Substitutions in a minibinder against a Butyrivibrio CarD-like protein

The starting design was a 79-residue minibinder that paired its first strand with a strand of the target, a CarD-like protein from Butyrivibrio, and rested its helix against a neighbouring target loop. All statements about binding here derive from predictions of the interface, with structures and outcomes alike computed rather than measured.

Target sequence: MFQINDLVVYGKNGVCSVKGIGTLSLINNDRIYYTLVPVYNKEEIIYAPVENGRIVMREVISREDAKELIDIFPDLEETVVADERDRENCYKQTLLGCNCEKLASMIKTIYNRKCKRISEGKKVTVVDEKYFRQAEEQLFGELAFALDVDKTKISEMISERF

Starting design: NLAGDFDPNDPDVRLARTIRIMGDSPPSDAKVKLYEIERRGRRPYVIEIPTDVPDADAVASSLARQAERAGIPYRIIRA

Predicted structure:
Amino acid sequence: MFQINDLVVYGKNGVCSVKGIGTLSLINNDRIYYTLVPVYNKEEIIYAPVENGRIVMREVISREDAKELIDIFPDLEETVVADERDRENCYKQTLLGCNCEKLASMIKTIYNRKCKRISEGKKVTVVDEKYFRQAEEQLFGELAFALDVDKTKISEMISERF
Amino acid sequence: NLAGDFDPNDPDVRLARTIRIMGDSPPSDAKVKLYEIERRGRRPYVIEIPTDVPDADAVASSLARQAERAGIPYRIIRA
């Protein structure tokens, strides 16, 4: 499916380059693995099974789609959580799904929740802080890569659309 | 001499490689870490293999053989 030198999103590991395809001499099995190197962490190697049903592996968002997502960011609908007891799991599933628009909606949702809580004299919840940081790292890393800009630029570009 | 205490924060120690092998089970944060140590013009390895790395014994044996074929002194730490 993917070839050597392809750029892929691999779960929460973000954008990776495919450096190899084959069996691993490192271990005793006959499975075929991708050799993945995260673009933001060159000393890390990830061996991912080619037959993998648990972790999302997909192409990186296109430059055009990345620009569009940033442009529509203020118009995104917030994530709806019907039962607050499910909020953390909903965030976890959004991170695992690796869908850029859903990650963007999640980021917007948590930001608005933080602003509302602060306006009411309340502290931001631990769950919201944790998953906001993870969602930003995952989405902004991919967008920054697709647009060939520094990660800090993504936040600025989004802010400019409000 | 690779005997004695290993300190990953020593200025002569460089993290050269981190390796994760993904399996069928939910992944842990377990990583094989390969440190390169500058010692009097030599560059021995310290290879840290957490016990929860998949197939850790095979990984240890394979990395040991690779270092031996390269003529590189090494020490394996099982954590």

The backbones of binder Thr18, Arg20 and Met22 hydrogen-bonded along target Glu43, Ile45 and Tyr47. Binder Arg20 and Asp24 formed salt bridges with target Glu44 and Arg31, respectively, while the helix covered target Leu26 and Ile27. Each design carried binder substitutions and was compared with the baseline, the best design up to that point.

The first design combined R17I, I21T, M22L and D24N. Binder Arg17 had contacted target Lys42 and Ile45, and binder Ile21 had touched target Ile27. Binder Met22 had lain against target Tyr10 and the paired strand, near the Asp24 salt bridge. The predicted effect was strongly negative, and no reliable pose emerged. Losing charges and reshaping hydrophobic contacts together may have removed too much support.

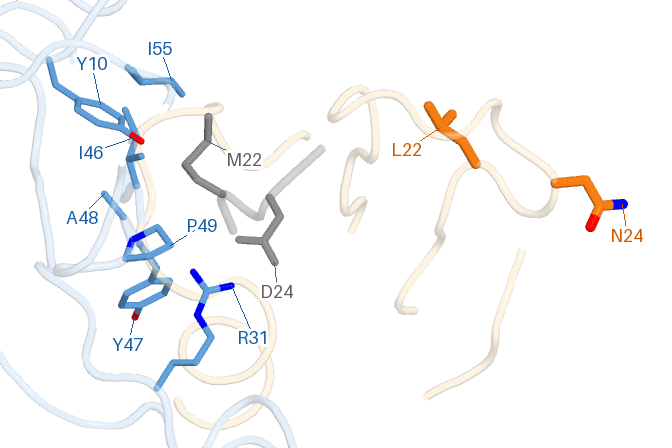
M22L and D24N overlaid on the earlier pose near target Tyr10, Arg31 and Tyr47, with old side chains gray, new ones orange and target residues blue. In every panel, a dashed line is a polar contact in that particular model; the text goes by what most predictions agree on, which may be fewer bonds.

Next came R17Q, P26L and Y35R, where only binder Arg17 had held steady target contacts. Predicted affinity was far lower, and the binder could not be placed with confidence. The lost arginine contacts could have mattered, as could changes to the binder's own loop or sheet.

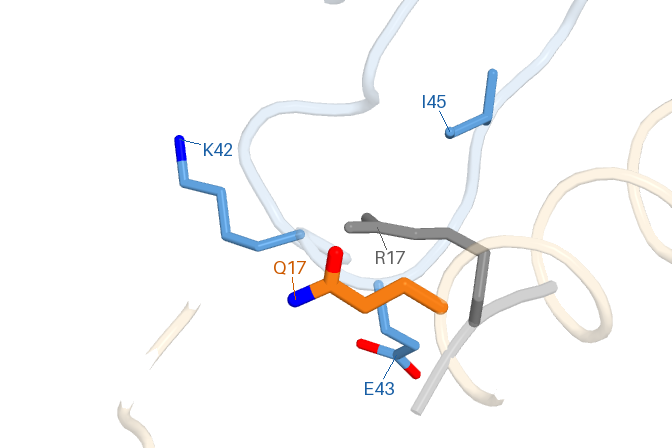
R17Q overlaid on the earlier pose beside target Lys42, Glu43 and Ile45.

R20K, K31R and Q66F replaced the arginine that bonded to target Asn13 and Glu44, along with residues that grazed target Glu44 and Leu26. The set was predicted to be deleterious. Binder Lys20 kept the arginine's bonds, binder Arg31 gained a salt bridge to target Glu44, and the phenylalanine found no steady partner. These contacts did not explain the decline.

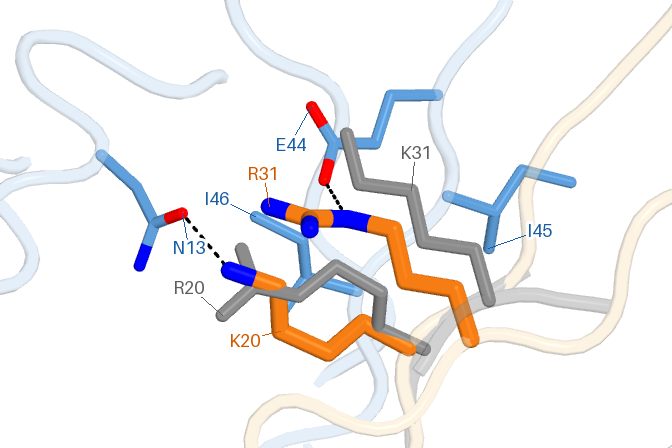
R20K and K31R with target Asn13, Glu44, Ile45 and Ile46.

R20D and S62K changed the same arginine and a helix serine that touched target Leu26 and bonded to the backbone of target Ser25. The pair was predicted to be neutral, so the baseline stood. The lysine preserved the serine's contacts, but the pose shifted, taking binder Asp20 to target Tyr10 and Pro49. A new salt bridge from binder Arg14 to target Glu43 may have offset the reduced strand pairing.

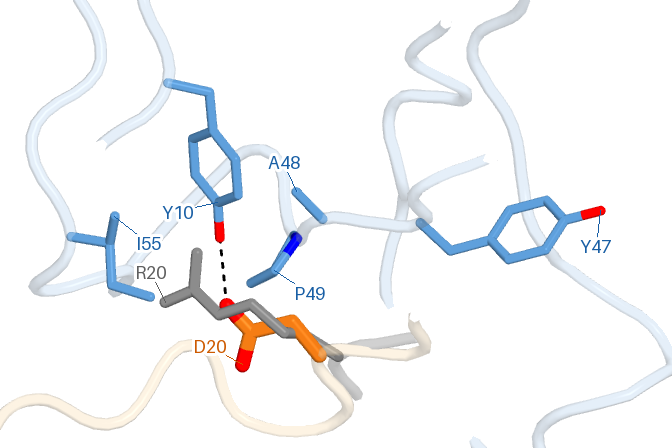
R20D near target Tyr10, Tyr47 and Pro49, with the old binder overlaid on the new pose.

In the design with K31L, S61D and S62A, binder Lys31 had only brushed target Glu44, Ser61 had lacked a steady partner, and Ser62 had bonded to the target loop. It was expected to be a much weaker binder. The alanine still touched target Leu26 but had no hydroxyl for the hydrogen bond. Contacts with target Asn13 and Ile27 were lost elsewhere, suggesting a wider loosening.

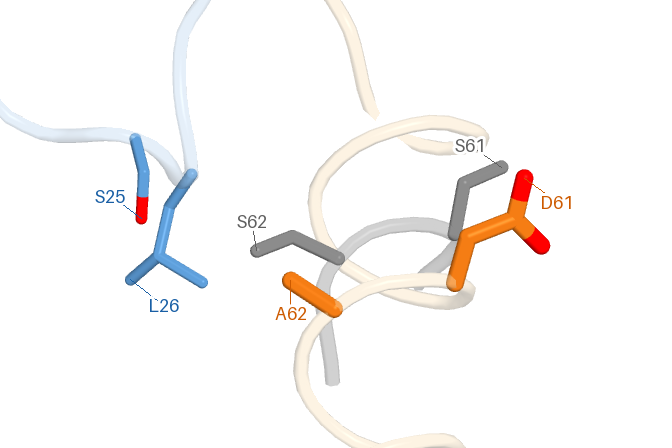
S62A and S61D beside target Ser25 and Leu26.

S25D and T51S altered two binder loop residues with no lasting hold on the target. The predicted effect was positive, and this design became the baseline. Neither new residue made a steady contact, so the interface offered no direct explanation.

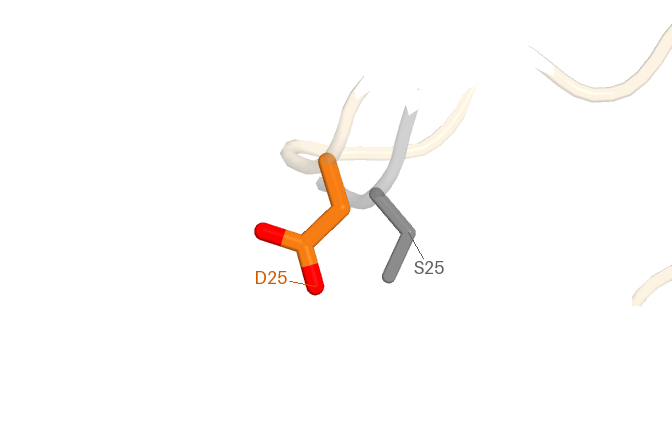
S25D, with no target residue near enough to draw.

R17W, I21L and G23A followed. Binder Arg17 and Ile21 had rested on target Ile45 and Ile27, respectively, while the glycine had no regular contact. The combination was predicted to be severely damaging and gave no dependable pose. A bulky ring, altered branching or reduced loop flexibility could each have disturbed the pairing strand.

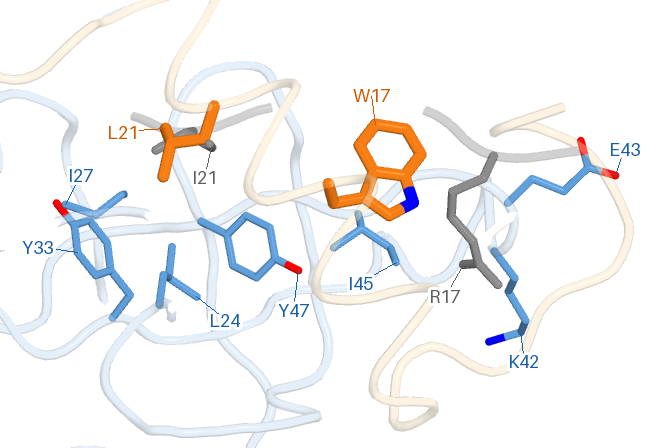
I21L and R17W near target Ile27, Tyr33, Ile45 and Tyr47.

P27D, P44S and Q66A removed two prolines without steady target contacts and a glutamine that skimmed target Leu26. Predicted affinity was higher, and all three were carried forward. Binder Asp27 formed a salt bridge with target Lys12, and binder Pro26 reached target Leu96, although binder Asp24 lost its bridge to target Arg31. The new charge pair plausibly helped, but it was never tested alone.

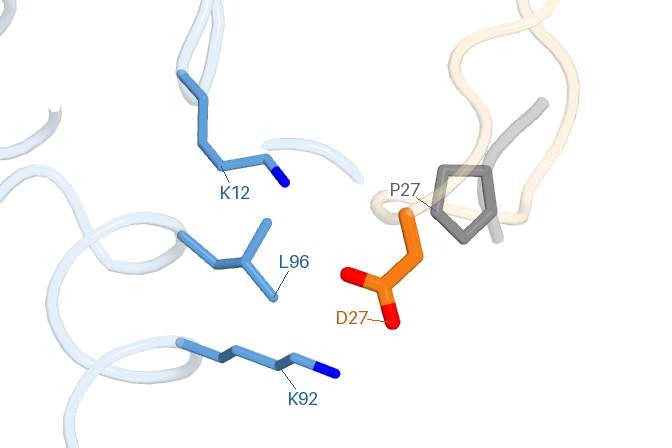
P27D with target Lys12, Lys92 and Leu96.

A16V, D25S and V59A were then applied. Binder Ala16 had grazed target Glu43, the aspartate had no steady partner, and binder Val59 had shared a backbone hydrogen bond with target Leu26. The predicted effect was sharply negative. Binder Ala59 lost hold of the target, while Val16 and Ser25 made only glancing contacts. Poorer seating of the helix in this particular combination was one possible cause.

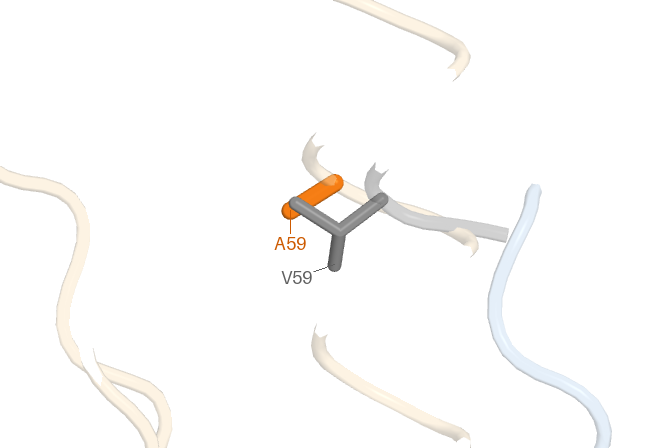
V59A, with the old binder overlaid on the new pose and no target residue close enough to draw.

Pairing D25S with P50F changed two loop residues that had no steady target contact. This was predicted to be tolerated, with little change, and the baseline was retained. Binder Ser25 brushed target Ile55, and the phenylalanine found no partner. Binder Asp24 regained its bridge to target Arg31 but left target Arg54, so gains and losses may have cancelled.

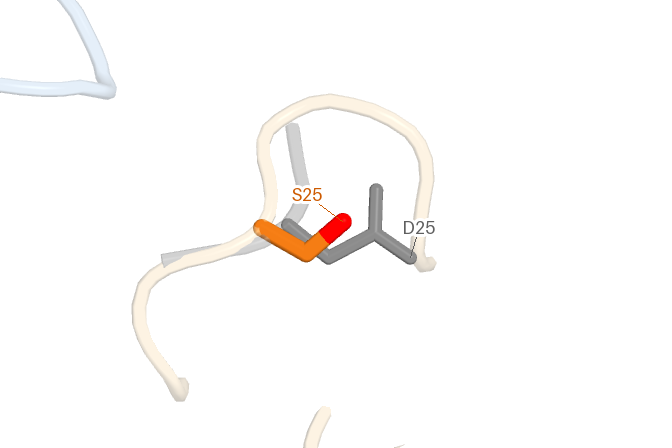
D25S, with no target residue within drawing range.

Another design united A16V, D25S, P50F and V59A, among which only the old Val59 had a firm target contact. Together they were predicted to be beneficial and formed the new baseline, returning binder position 25 to serine. The new side chains touched the target lightly at most, but binder Arg17 gained a bond to the backbone of target Glu43, and binder Ile21 reached target Tyr47. Adding P50F had thus rescued a damaging trio without a steady contact of its own, perhaps by altering how the binder sat.

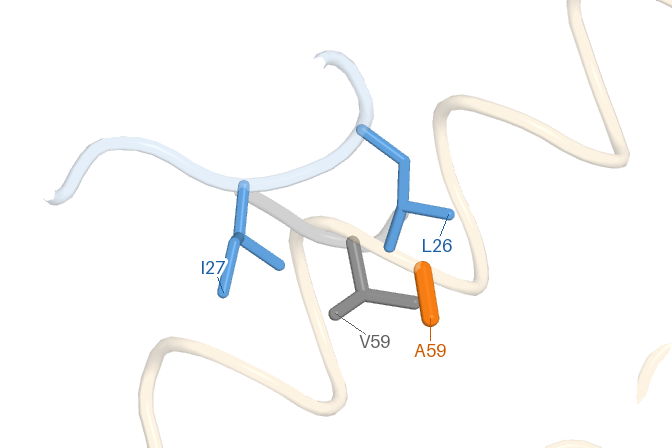
V59A beside target Leu26 and Ile27.

R20Y and A59M replaced the arginine bonded to target Asn13 and Glu44 and an alanine just within reach of target Leu26. Predicted affinity was about the same, and neither was kept. Binder Tyr20 preserved the strand pairing and the contact with target Ile46 but lost the side-chain bonds. Binder Met59 lay against target Leu26 and Tyr47, added hydrophobic contact that may have compensated.

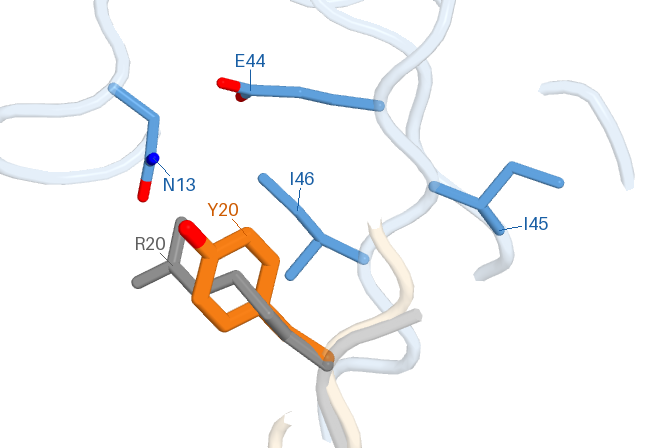
R20Y with target Asn13, Glu44, Ile45 and Ile46.

I21V and D55E changed two residues resting on target Ile27, the isoleucine also touching target Tyr33 and Tyr47. The result was expected to be a weaker binder. Both replacements kept those partners, but binder Gly23 and Pro26 lost contact with target Arg54. A shorter hydrophobic side chain or a longer acid may have subtly worsened the fit.

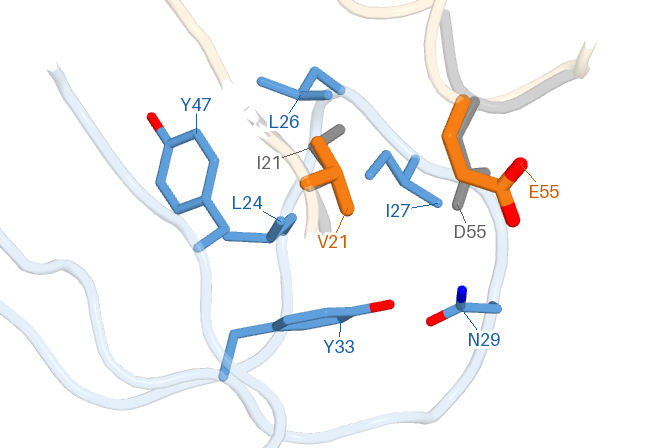
I21V and D55E near target Ile27, Asn29, Tyr33 and Tyr47.

L15A and R20E trimmed a leucine that grazed target Glu43 and reversed the charge facing target Glu44. They were predicted to be highly deleterious. The pose shifted, with binder Val16 now pairing with target Glu43 and Ile45, and binder Glu20 bridging to target Arg54. Repulsion from target Glu44 may have driven the movement, but the R20D design had also shifted without a predicted cost, so charge alone did not explain the loss.

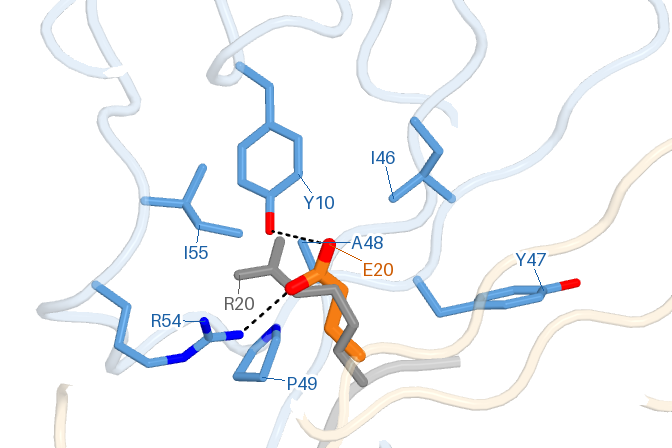
R20E near target Tyr10, Ala48 and Arg54, with the old binder overlaid on the new pose.

I19E, D55E and S62Y altered residues that had touched target Tyr47, Ile27 and, faintly, Leu26, respectively. Predicted affinity was much lower. Each replacement lay against the same partner, with binder Glu19 also meeting target Ile45, while binder Arg17 lost its bond to target Glu43. Placing a carboxylate on that hydrophobic surface was a likely cost, though the other substitutions could have contributed.

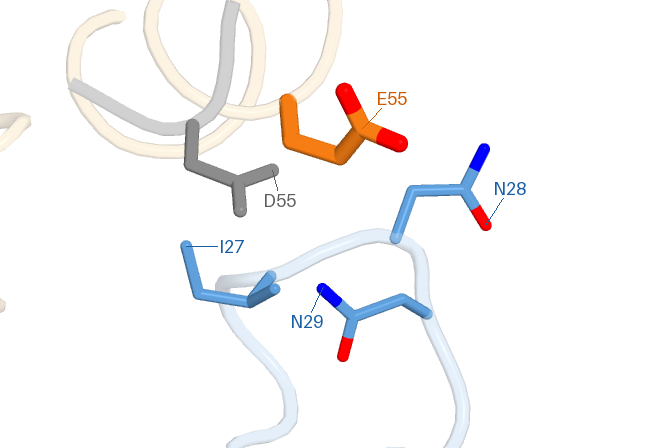
D55E beside target Ile27, Asn28 and Asn29, with the old binder overlaid on the new pose.

The best design overall was the one that united A16V, D25S, P50F and V59A. It differed from the start by A16V, P27D, P44S, P50F, T51S, V59A and Q66A, had a confidently modelled interface, and was expected to be a far stronger binder.

Final design: NLAGDFDPNDPDVRLVRTIRIMGDSPDSDAKVKLYEIERRGRRSYVIEIFSDVPDADAAASSLARAAERAGIPYRIIRA

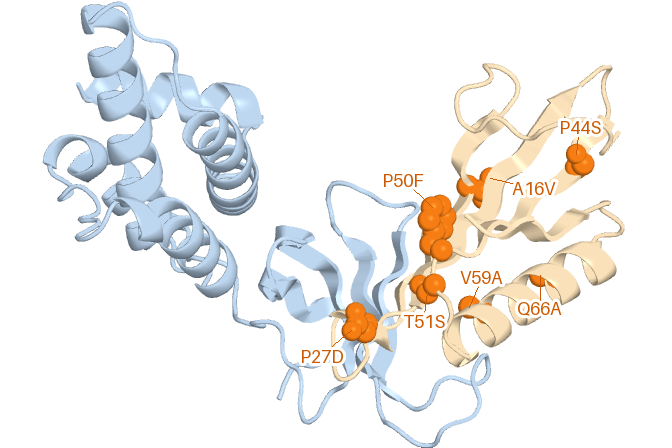
The final complex, with the target pale blue, the binder pale orange and side chains that differ from the start as orange spheres.

The predictions favored a binder whose residues 17 to 22 ran along target Glu43 to Tyr47 with their original side chains. That meant arginine at binder position 17, isoleucines at 19 and 21 against target Tyr47 and its hydrophobic neighbours, and methionine at 22 against target Tyr10, Ile46 and Ala48. Arginine at binder position 20 suited target Asn13 and Glu44, although tyrosine and aspartate were each tolerated alongside a second substitution. Beyond the strand, the acidic binder Asp24 and Asp29 met target Arg31 and Arg54, while binder Asp55 and Ala58 covered target Ile27.

The predictions disfavored designs that replaced binder Arg17 or Ile21, or put glutamate at binder positions 19, 20 or 55, though none of these changes was isolated. The gains came from combinations around the edge of the interface or away from it, which left the central side chains intact.